# Design review: a minibinder against a B12-binding N-terminal domain-containing protein

A helical phenylalanine, set beside an arginine at the edge of a hydrophobic surface, was the landmark of this site. The target was a bacterial B12-binding N-terminal domain-containing protein, and the binder was a helical miniprotein of 84 residues. All structures and changes in binding described here were computed, and none was measured.

Target sequence: MTDNDEIILADLNDEELVEQMHDDLYDGMQEEVVEGVKILLSRDWTPYDVLTKALVEGMTIVGIDFRDGILFVPEVLMAANAMKAGMVVLRPLLAETGAPRVGKAVIGTVKGDIHDIGKNLVSMMWRCWL

Starting binder: SSPIERLLDRALESGDALLFARAFEVALAEVVRRENRLDEGDEEEKAELDRLFDRAILSGMAFLDLQEGDPTSAEKFRAWDAQQ

Structure prediction before any mutation:
Amino acid sequence: MTDNDEIILADLNDEELVEQMHDDLYDGMQEEVVEGVKILLSRDWTPYDVLTKALVEGMTIVGIDFRDGILFVPEVLMAANAMKAGMVVLRPLLAETGAPRVGKAVIGTVKGDIHDIGKNLVSMMWRCWL
Amino acid sequence: SSPIERLLDRALESGDALLFARAFEVALAEVVRRENRLDEGDEEEKAELDRLFDRAILSGMAFLDLQEGDPTSAEKFRAWDAQQ
């Protein structure tokens, strides 16, 4: 019997999968993030909910740890590239639904959001990608 | 050097928040445009776009921190870029 510690994403419920996607994003695991995105979409999640709950919230954690000196530039870049891989899957789906551009829709938004470097970075990326 | 790389260099030299914001926007838009045309076998182009994406991300982070009066991300970007 092989003692296998690998996580099978499809076996996770939605809450567990989102938490695992935050970990995979944090660790820069591009293929795993993409797989998680596709699984949530197959479970009738909207592309916007996948973007916000799995990717944006995951980058919030990365941003906090970067400011706190726990993560360094290479780790942040790996996470950002995993985020990009997930957004590539979501982009055409968001374009089809007519979802508002995050950056444009949040121009002039509450100041509290400016303290969340990860969330604001994703918003800026999304504005430029659309 | 390209106009985008000159803009990035100016942002790094000056530490100016508006230059970082512009560098982010221009560099990321260029990455998106070129990725839409990327041939899967073109490893040199892929590597170039990865480097440009990295600099775009760090420019955005520098801008966001500078808006709060915090130069830390800009300083980290400059140090990282000097080692590339």

Each candidate was built from and compared with the reference, the best design up to that point. Substituted residues always belong to the binder, and their contact partners to the target.

## The helical face against target Leu77 and Met124

The first candidate combined Asp54→Ile, Phe63→Ile and Trp80→Ile. On binder helix 3, Asp54 had touched Leu77 and hydrogen-bonded to Asn81, while Phe63 met Met124. On helix 4, Trp80 had covered Val73 and Leu77. The substitutions seemed to leave predicted affinity lower. No reliable pose emerged, though isoleucine could supply neither the hydrogen bond nor the breadth of the rings.

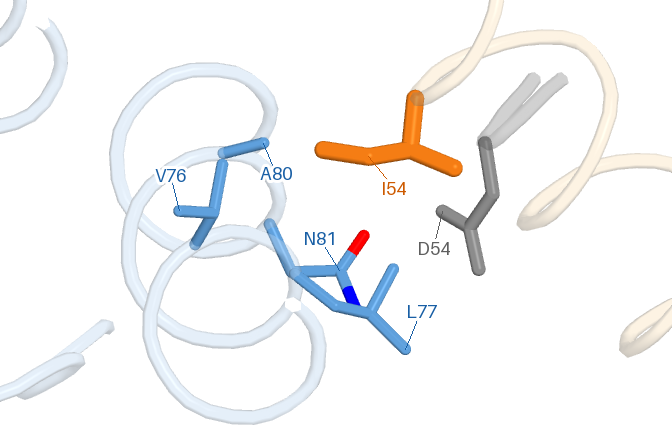
Asp54→Ile near target Leu77 and Asn81, with the old side chain gray, the new one orange and target residues blue. Here and below, any dashes link polar atoms that lie close in one sampled model; a bond that most other predictions lack is treated as absent in the text.

Next came Phe24→Leu and Leu58→Ala. Phe24, on helix 2, had rested against Met124, Met125 and Cys128, and Leu58, on helix 3, against Val73 and Leu77. Predicted affinity for the target worsened. The binder's placement was uncertain, but shortening both side chains probably left less hydrophobic surface buried.

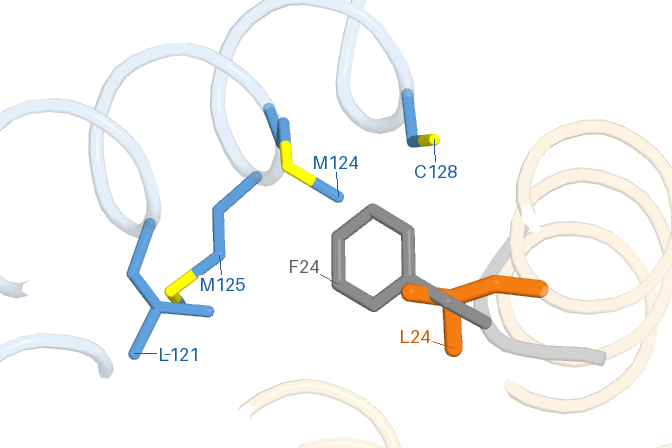
Phe24→Leu, laid onto the earlier pose, beside target Met124, Met125 and Cys128.

## The surface around target Phe66 and its flanks

Val32→Tyr, Met61→Phe and Glu68→Trp were tried together. Val32, on helix 2, had touched Trp129. On helix 3, Met61 had lain among Phe66, Val76, Ile117 and Leu121, while Glu68 had a salt bridge to Arg67, contact with Ile114 and hydrogen bonding to His115. By the model's reckoning this candidate was a stronger binder, and it became the reference.

The pose shifted. Phe61 settled among Met59, Gly63, Phe66, Val76 and Trp126, Tyr32 reached Lys84 and Arg91 as well as Trp129, and Trp68 found no steady partner. The ring at 61 plausibly filled space left by target Gly63, which has no side chain, although its contribution was not isolated.

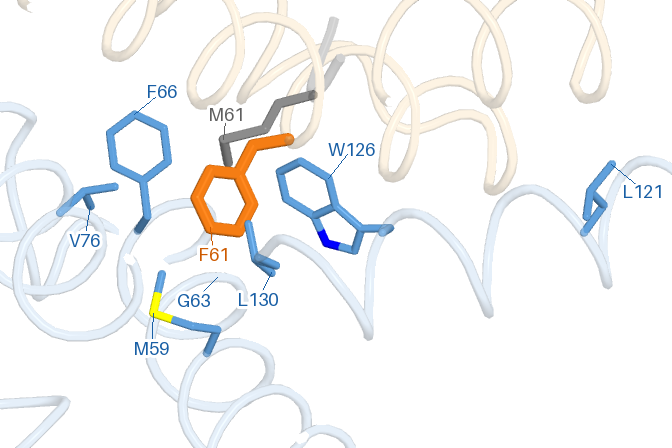
Met61→Phe among target Met59, Gly63, Phe66, Val76 and Trp126.

Ala17→Ile, Glu35→His and Leu64→Phe followed. On helix 2, Ala17 had lacked steady contact and Glu35 had formed a salt bridge with Lys84; on helix 3, Leu64 had touched Val122. The set appeared to lower modelled affinity. In a shifted pose, Ile17 reached Ile114 and Phe64 met Ile117, Asn120 and Met124, but His35 held nothing. The added packing may not have repaid the lost salt bridge and the separation of binder Phe24 and Leu28 from target Trp126 and Trp129.

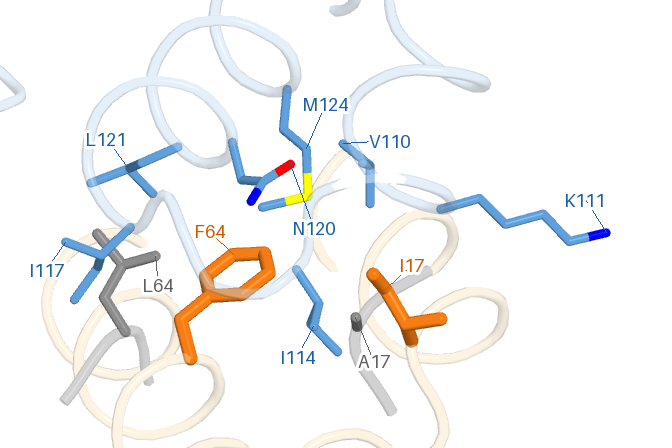
Leu64→Phe and Ala17→Ile with target Ile114, Ile117, Asn120 and Met124.

## The edge at target Arg67

Another candidate carried Gly60→Asp, Asp70→Phe and Lys76→Gly. Gly60, on helix 3, had no steady partner, and Asp70, in the following loop, had leaned on Arg67. Lys76, on helix 4, had lain against Phe66 and hydrogen-bonded to its backbone. Computed affinity worsened sharply, with no dependable pose. Likely costs included losing that hydrogen bond and placing a charge beside the binder's hydrophobic Phe61.

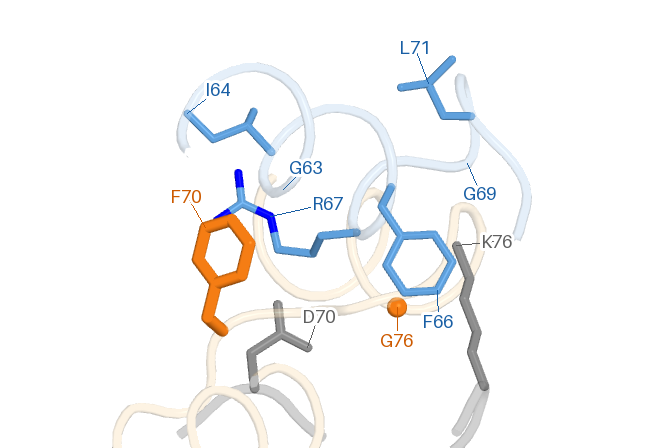
Asp70→Phe and Lys76→Gly, laid onto the earlier pose, near target Phe66 and Arg67.

Ala17→Gly and Trp68→Glu changed residues that had made no lasting target contact. The model rated this candidate a far stronger binder, and both substitutions were carried forward. Gly17 still had no partner, while Glu68, the starting residue, regained its salt bridge with Arg67, and binder Ile57 gained contact with Leu77. Either the charge pairing or the removal of an idle, bulky tryptophan could have helped, and an effect of Gly17 could not be excluded.

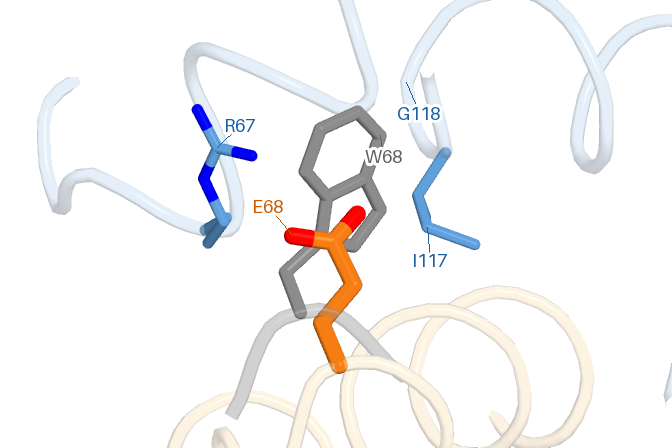
Trp68→Glu beside target Arg67.

## Helix 2 along target Met125 and Cys128

Phe20→Ile and Glu25→Gly replaced residues that had touched Met125 and Cys128, respectively. The pair seemed to leave expected affinity lower. Ile20 lost its hold on the target and Gly25 only grazed Cys128. Shorter reach was the likely cause, and glycine may also have loosened the helix.

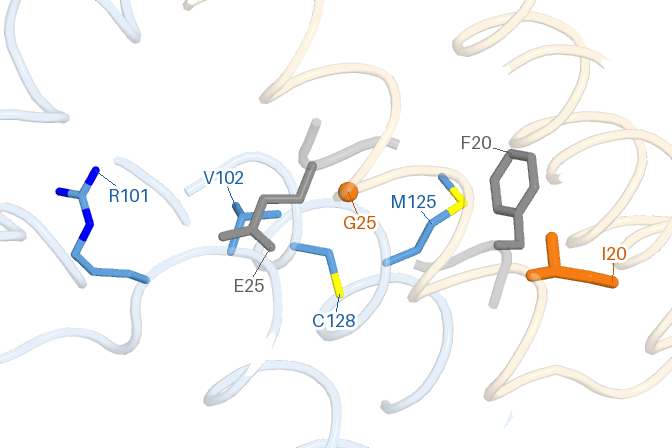
Glu25→Gly and Phe20→Ile near target Met125 and Cys128.

Glu25→Val, Tyr32→Phe and Phe77→Leu came next. Glu25 had contacted Cys128 and Tyr32 had lain against Arg91, while Phe77, on helix 4, had no steady partner. Predicted affinity fell steeply. Val25 kept Cys128, but the pose moved, Phe32 met Trp129 instead, and binder Leu64 left Met125. Tyrosine's hydroxyl may have suited the polar surroundings of Arg91, though valine's poor fit to helices could also have mattered.

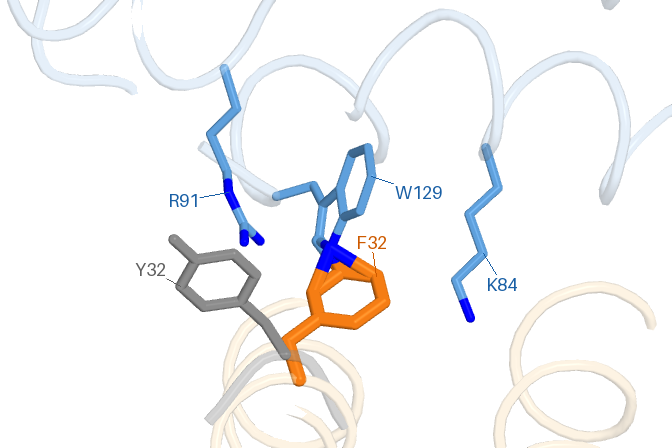
Tyr32→Phe near target Lys84, Arg91 and Trp129, with the old binder laid onto the new pose.

## Helix 3 across target Phe66 and Val76

Phe61→Val and Glu68→Arg altered the ring lodged between Met59, Gly63, Phe66, Val76 and Trp126, and the acid paired with Arg67. By the model's estimate this was a far weaker binder than the reference. Val61 reached only Phe66, and Arg68 put a positive charge near Arg67. An underfilled pocket and repulsion were both plausible causes.

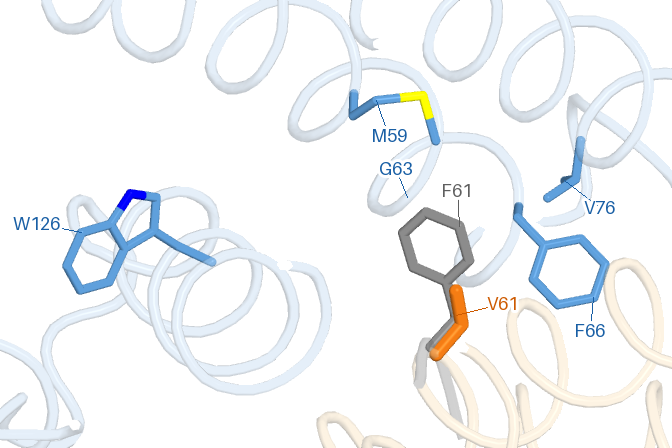
Phe61→Val among target Met59, Gly63, Phe66, Val76 and Trp126.

Phe61→Leu changed the same pocket residue, alongside Leu64→Ala and Lys76→Ser. Leu64 had covered Leu121, Val122 and Met125, and Lys76 had held Phe66 and its backbone. Together they appeared to leave predicted affinity much lower. No pose could be trusted, but trimming all these side chains probably removed too much packing.

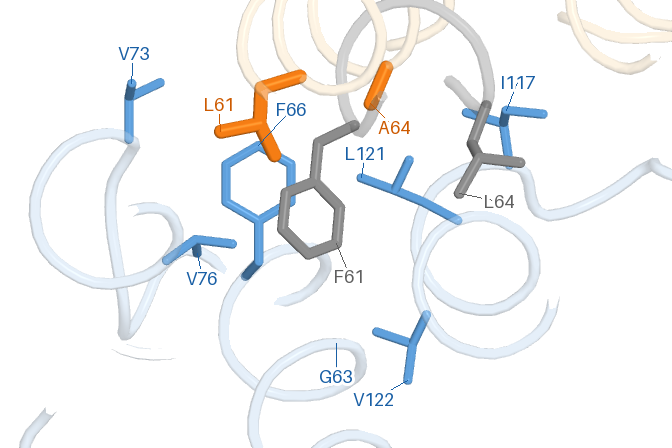
Phe61→Leu and Leu64→Ala with target Phe66, Val76, Leu121 and Val122.

Glu25→Trp and Leu58→Phe put larger side chains where Glu25 had met Cys128 and Leu58 had met Phe66, Val73 and Leu77. Modelled affinity worsened greatly. Trp25 reached Leu51, Met125 and Trp129, and Phe58 added Val76. However, the pose shifted, and binder Phe20, Phe24 and Ile57 lost Met125, Trp126 and Leu77, respectively. The extra bulk may have displaced a face that already fitted.

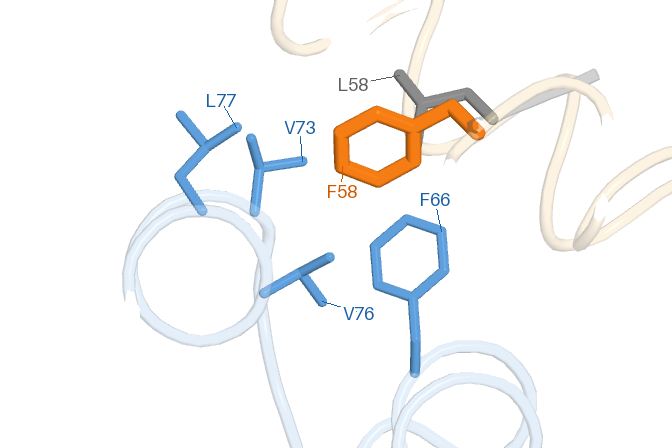
Leu58→Phe against target Phe66, Val73, Val76 and Leu77.

## The charged margins

Ala29→Glu, Glu68→Ser and Thr72→Arg were combined. Ala29, on helix 2, had no steady contact, Glu68 had paired with Arg67, and Thr72, on helix 4, had only brushed that arginine. The model judged this candidate a stronger binder, and it became the reference.

Glu29 formed salt bridges with Arg91 and Arg101, and binder Glu25 also paired with Arg101. Arg72 bridged to target Asp68 while lying against Arg67 despite their like charge. Ser68 had no steady partner. The new charge pairs probably outweighed the one surrendered, so an acid at binder position 68 appeared dispensable here.

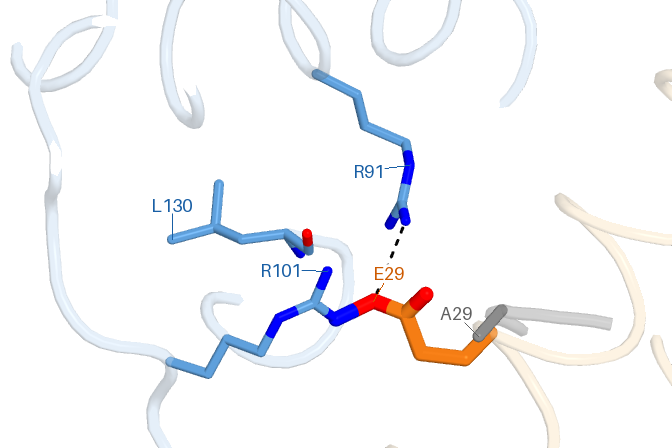
Ala29→Glu near target Arg91 and Arg101.

Glu35→Asp, Asp54→Val and Ser73→Asp followed. Glu35 had paired with Lys84, Asp54 had touched Leu77, and Ser73, on helix 4, had touched Phe66. The set seemed to leave computed affinity far lower, and the pose was unresolved. Aspartate may have been too short at 35, or too polar at 73 beside an aromatic ring.

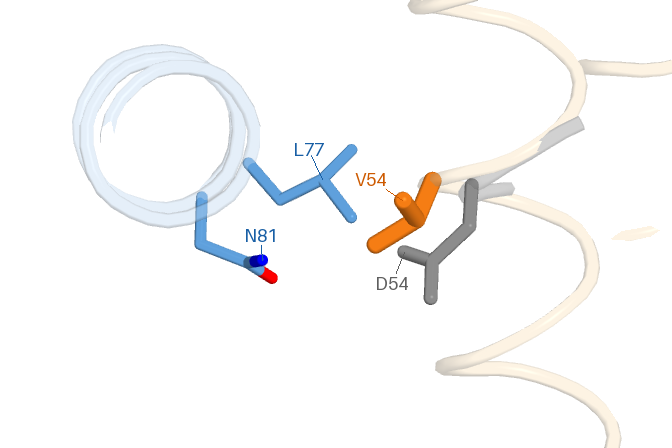
Asp54→Val, laid onto the earlier pose, beside target Leu77 and Asn81.

Glu25→Phe, Glu29→Val and Arg72→Asp changed the acids facing target Arg101 and Arg91 and the base paired with target Asp68. Predicted affinity dropped heavily. No reliable structure was available, but removing the acids and reversing the charge at 72 would be expected to undo those salt bridges.

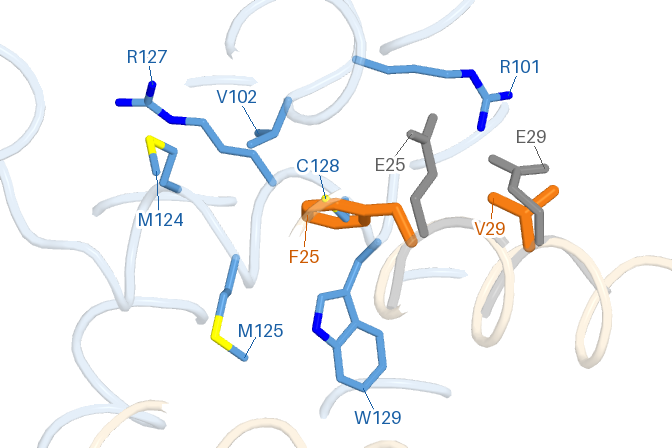
Glu25→Phe and Glu29→Val, laid onto the earlier pose, near target Arg101, Cys128 and Trp129.

## The target's C-terminal helix

Phe24→Leu, Glu25→Ala and Arg72→Ser were tried together. Phe24 had lain against Met125, Trp126 and Trp129, Glu25 had engaged Arg101 and Cys128, and Arg72 had met Arg67 and Asp68. In the model, this candidate bound far more weakly. The pose moved, leaving Leu24 and Ala25 on Cys128 and Ser72 hydrogen-bonded to the Arg67 backbone, while binder Phe61 lost Trp126. Lost aromatic packing and lost salt bridges could each have contributed.

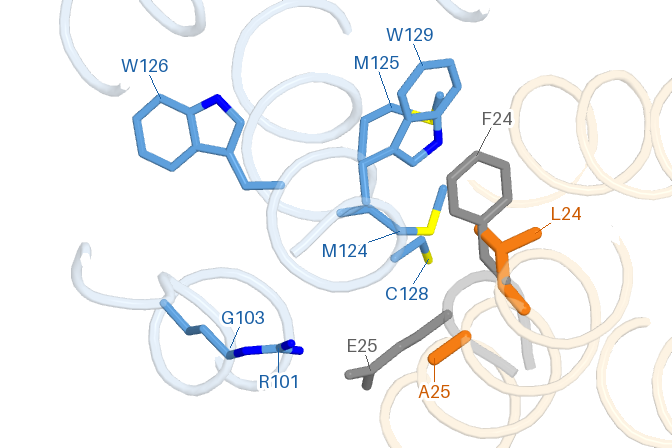
Phe24→Leu and Glu25→Ala with target Arg101, Met125, Trp126, Cys128 and Trp129.

Leu18→Val and Arg22→Trp, on helix 2, accompanied Leu64→Tyr. Leu18 had grazed Ile107, Arg22 had no steady partner, and Leu64 had covered Leu121, Val122 and Met125. Predicted affinity seemed to stay about where it was, and the reference was kept. Tyr64 met Asn120, Leu121 and Val122, while Val18 and Trp22 held nothing. Binder Phe20 and Gln67 lost Met125 and Leu121, so the candidate may simply have traded comparable contacts.

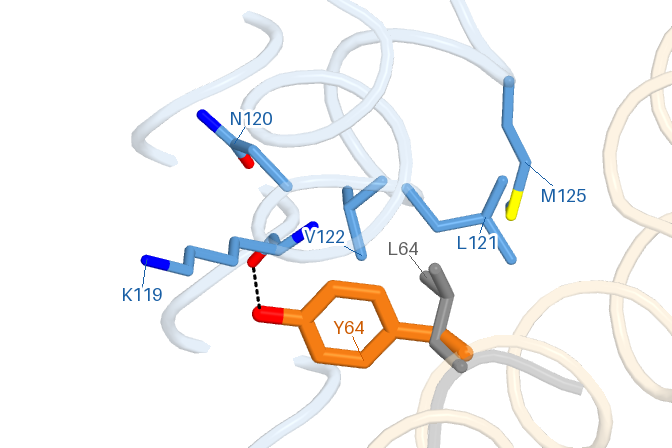
Leu64→Tyr beside target Asn120, Leu121, Val122 and Met125.

## The patch around target Lys84

Glu35→Asp was paired with Phe53→Asn. Glu35 had bridged to Lys84, and Phe53, on helix 3, had sat against Ala80, Asn81, Lys84 and Trp129. Expected affinity worsened sharply. Asp35 lost the salt bridge and Asn53 only skimmed Asn81 and Lys84. Keeping the charge was apparently insufficient without glutamate's reach, and a small amide probably could not replace the ring.

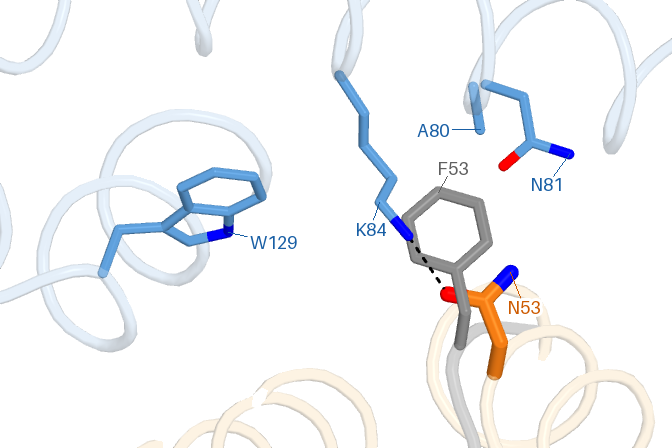
Phe53→Asn among target Ala80, Asn81, Lys84 and Trp129.

Glu35→Ala and Phe53→Arg changed the same partners of Lys84, together with Phe63→Leu, whose original ring had lightly touched Met125. By the model's reckoning this was a far weaker binder, with no trustworthy pose. Alanine could not form the salt bridge, and arginine may have been repelled by Lys84.

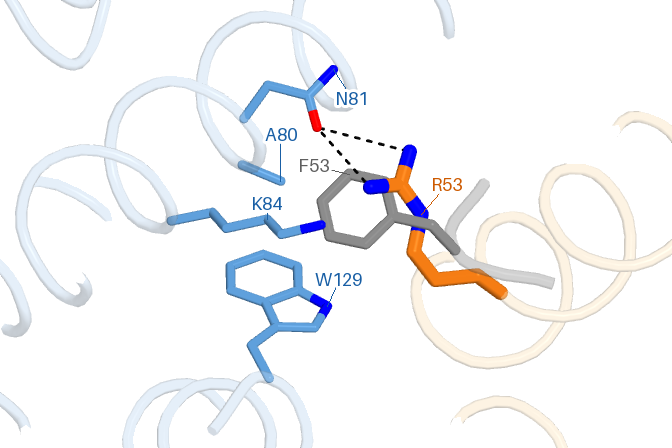
Phe53→Arg with target Ala80, Asn81, Lys84 and Trp129.

## The whole interface

The best design was the reference established by Ala29→Glu, Glu68→Ser and Thr72→Arg, which also carried Ala17→Gly, Val32→Tyr and Met61→Phe. It was predicted to bind far better than the start, and its interface was modelled with confidence.

Final binder: SSPIERLLDRALESGDGLLFARAFEVALEEVYRRENRLDEGDEEEKAELDRLFDRAILSGFAFLDLQSGDPRSAEKFRAWDAQQ

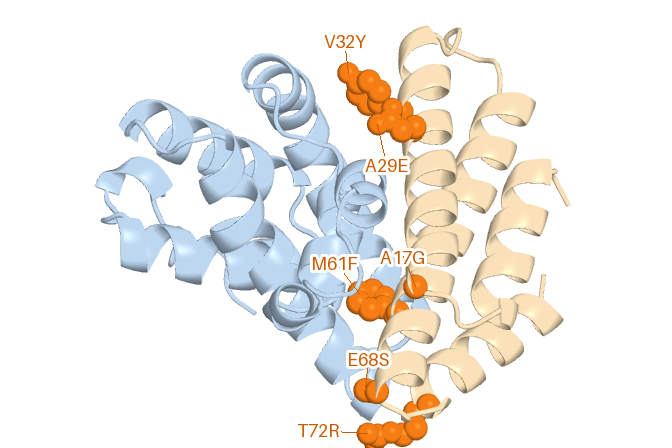
The final complex, with the target pale blue, the binder pale orange and side chains that differ from the start as orange spheres.

Because substitutions always came in groups, the preferences at each position remained inferences. The predictions favored a hydrophobic center on the binder: Phe61 between target Phe66 and Trp126, Phe24 and Phe53 around Trp129, Phe20 on Met125, and the aliphatic Ile57 and Leu58 on Leu77. Position 64 accommodated leucine or tyrosine.

Around that center, they favored long, complementary side chains: glutamates at 25, 29 and 35 facing target Arg101, Arg91 and Lys84, Tyr32 against Arg91, Arg72 paired with Asp68, and Lys76 bonded to the backbone at Phe66. They disfavored shrinking the central rings, putting polar residues at 53, shortening or removing those glutamates, and adding bulk at 25 and 58 together.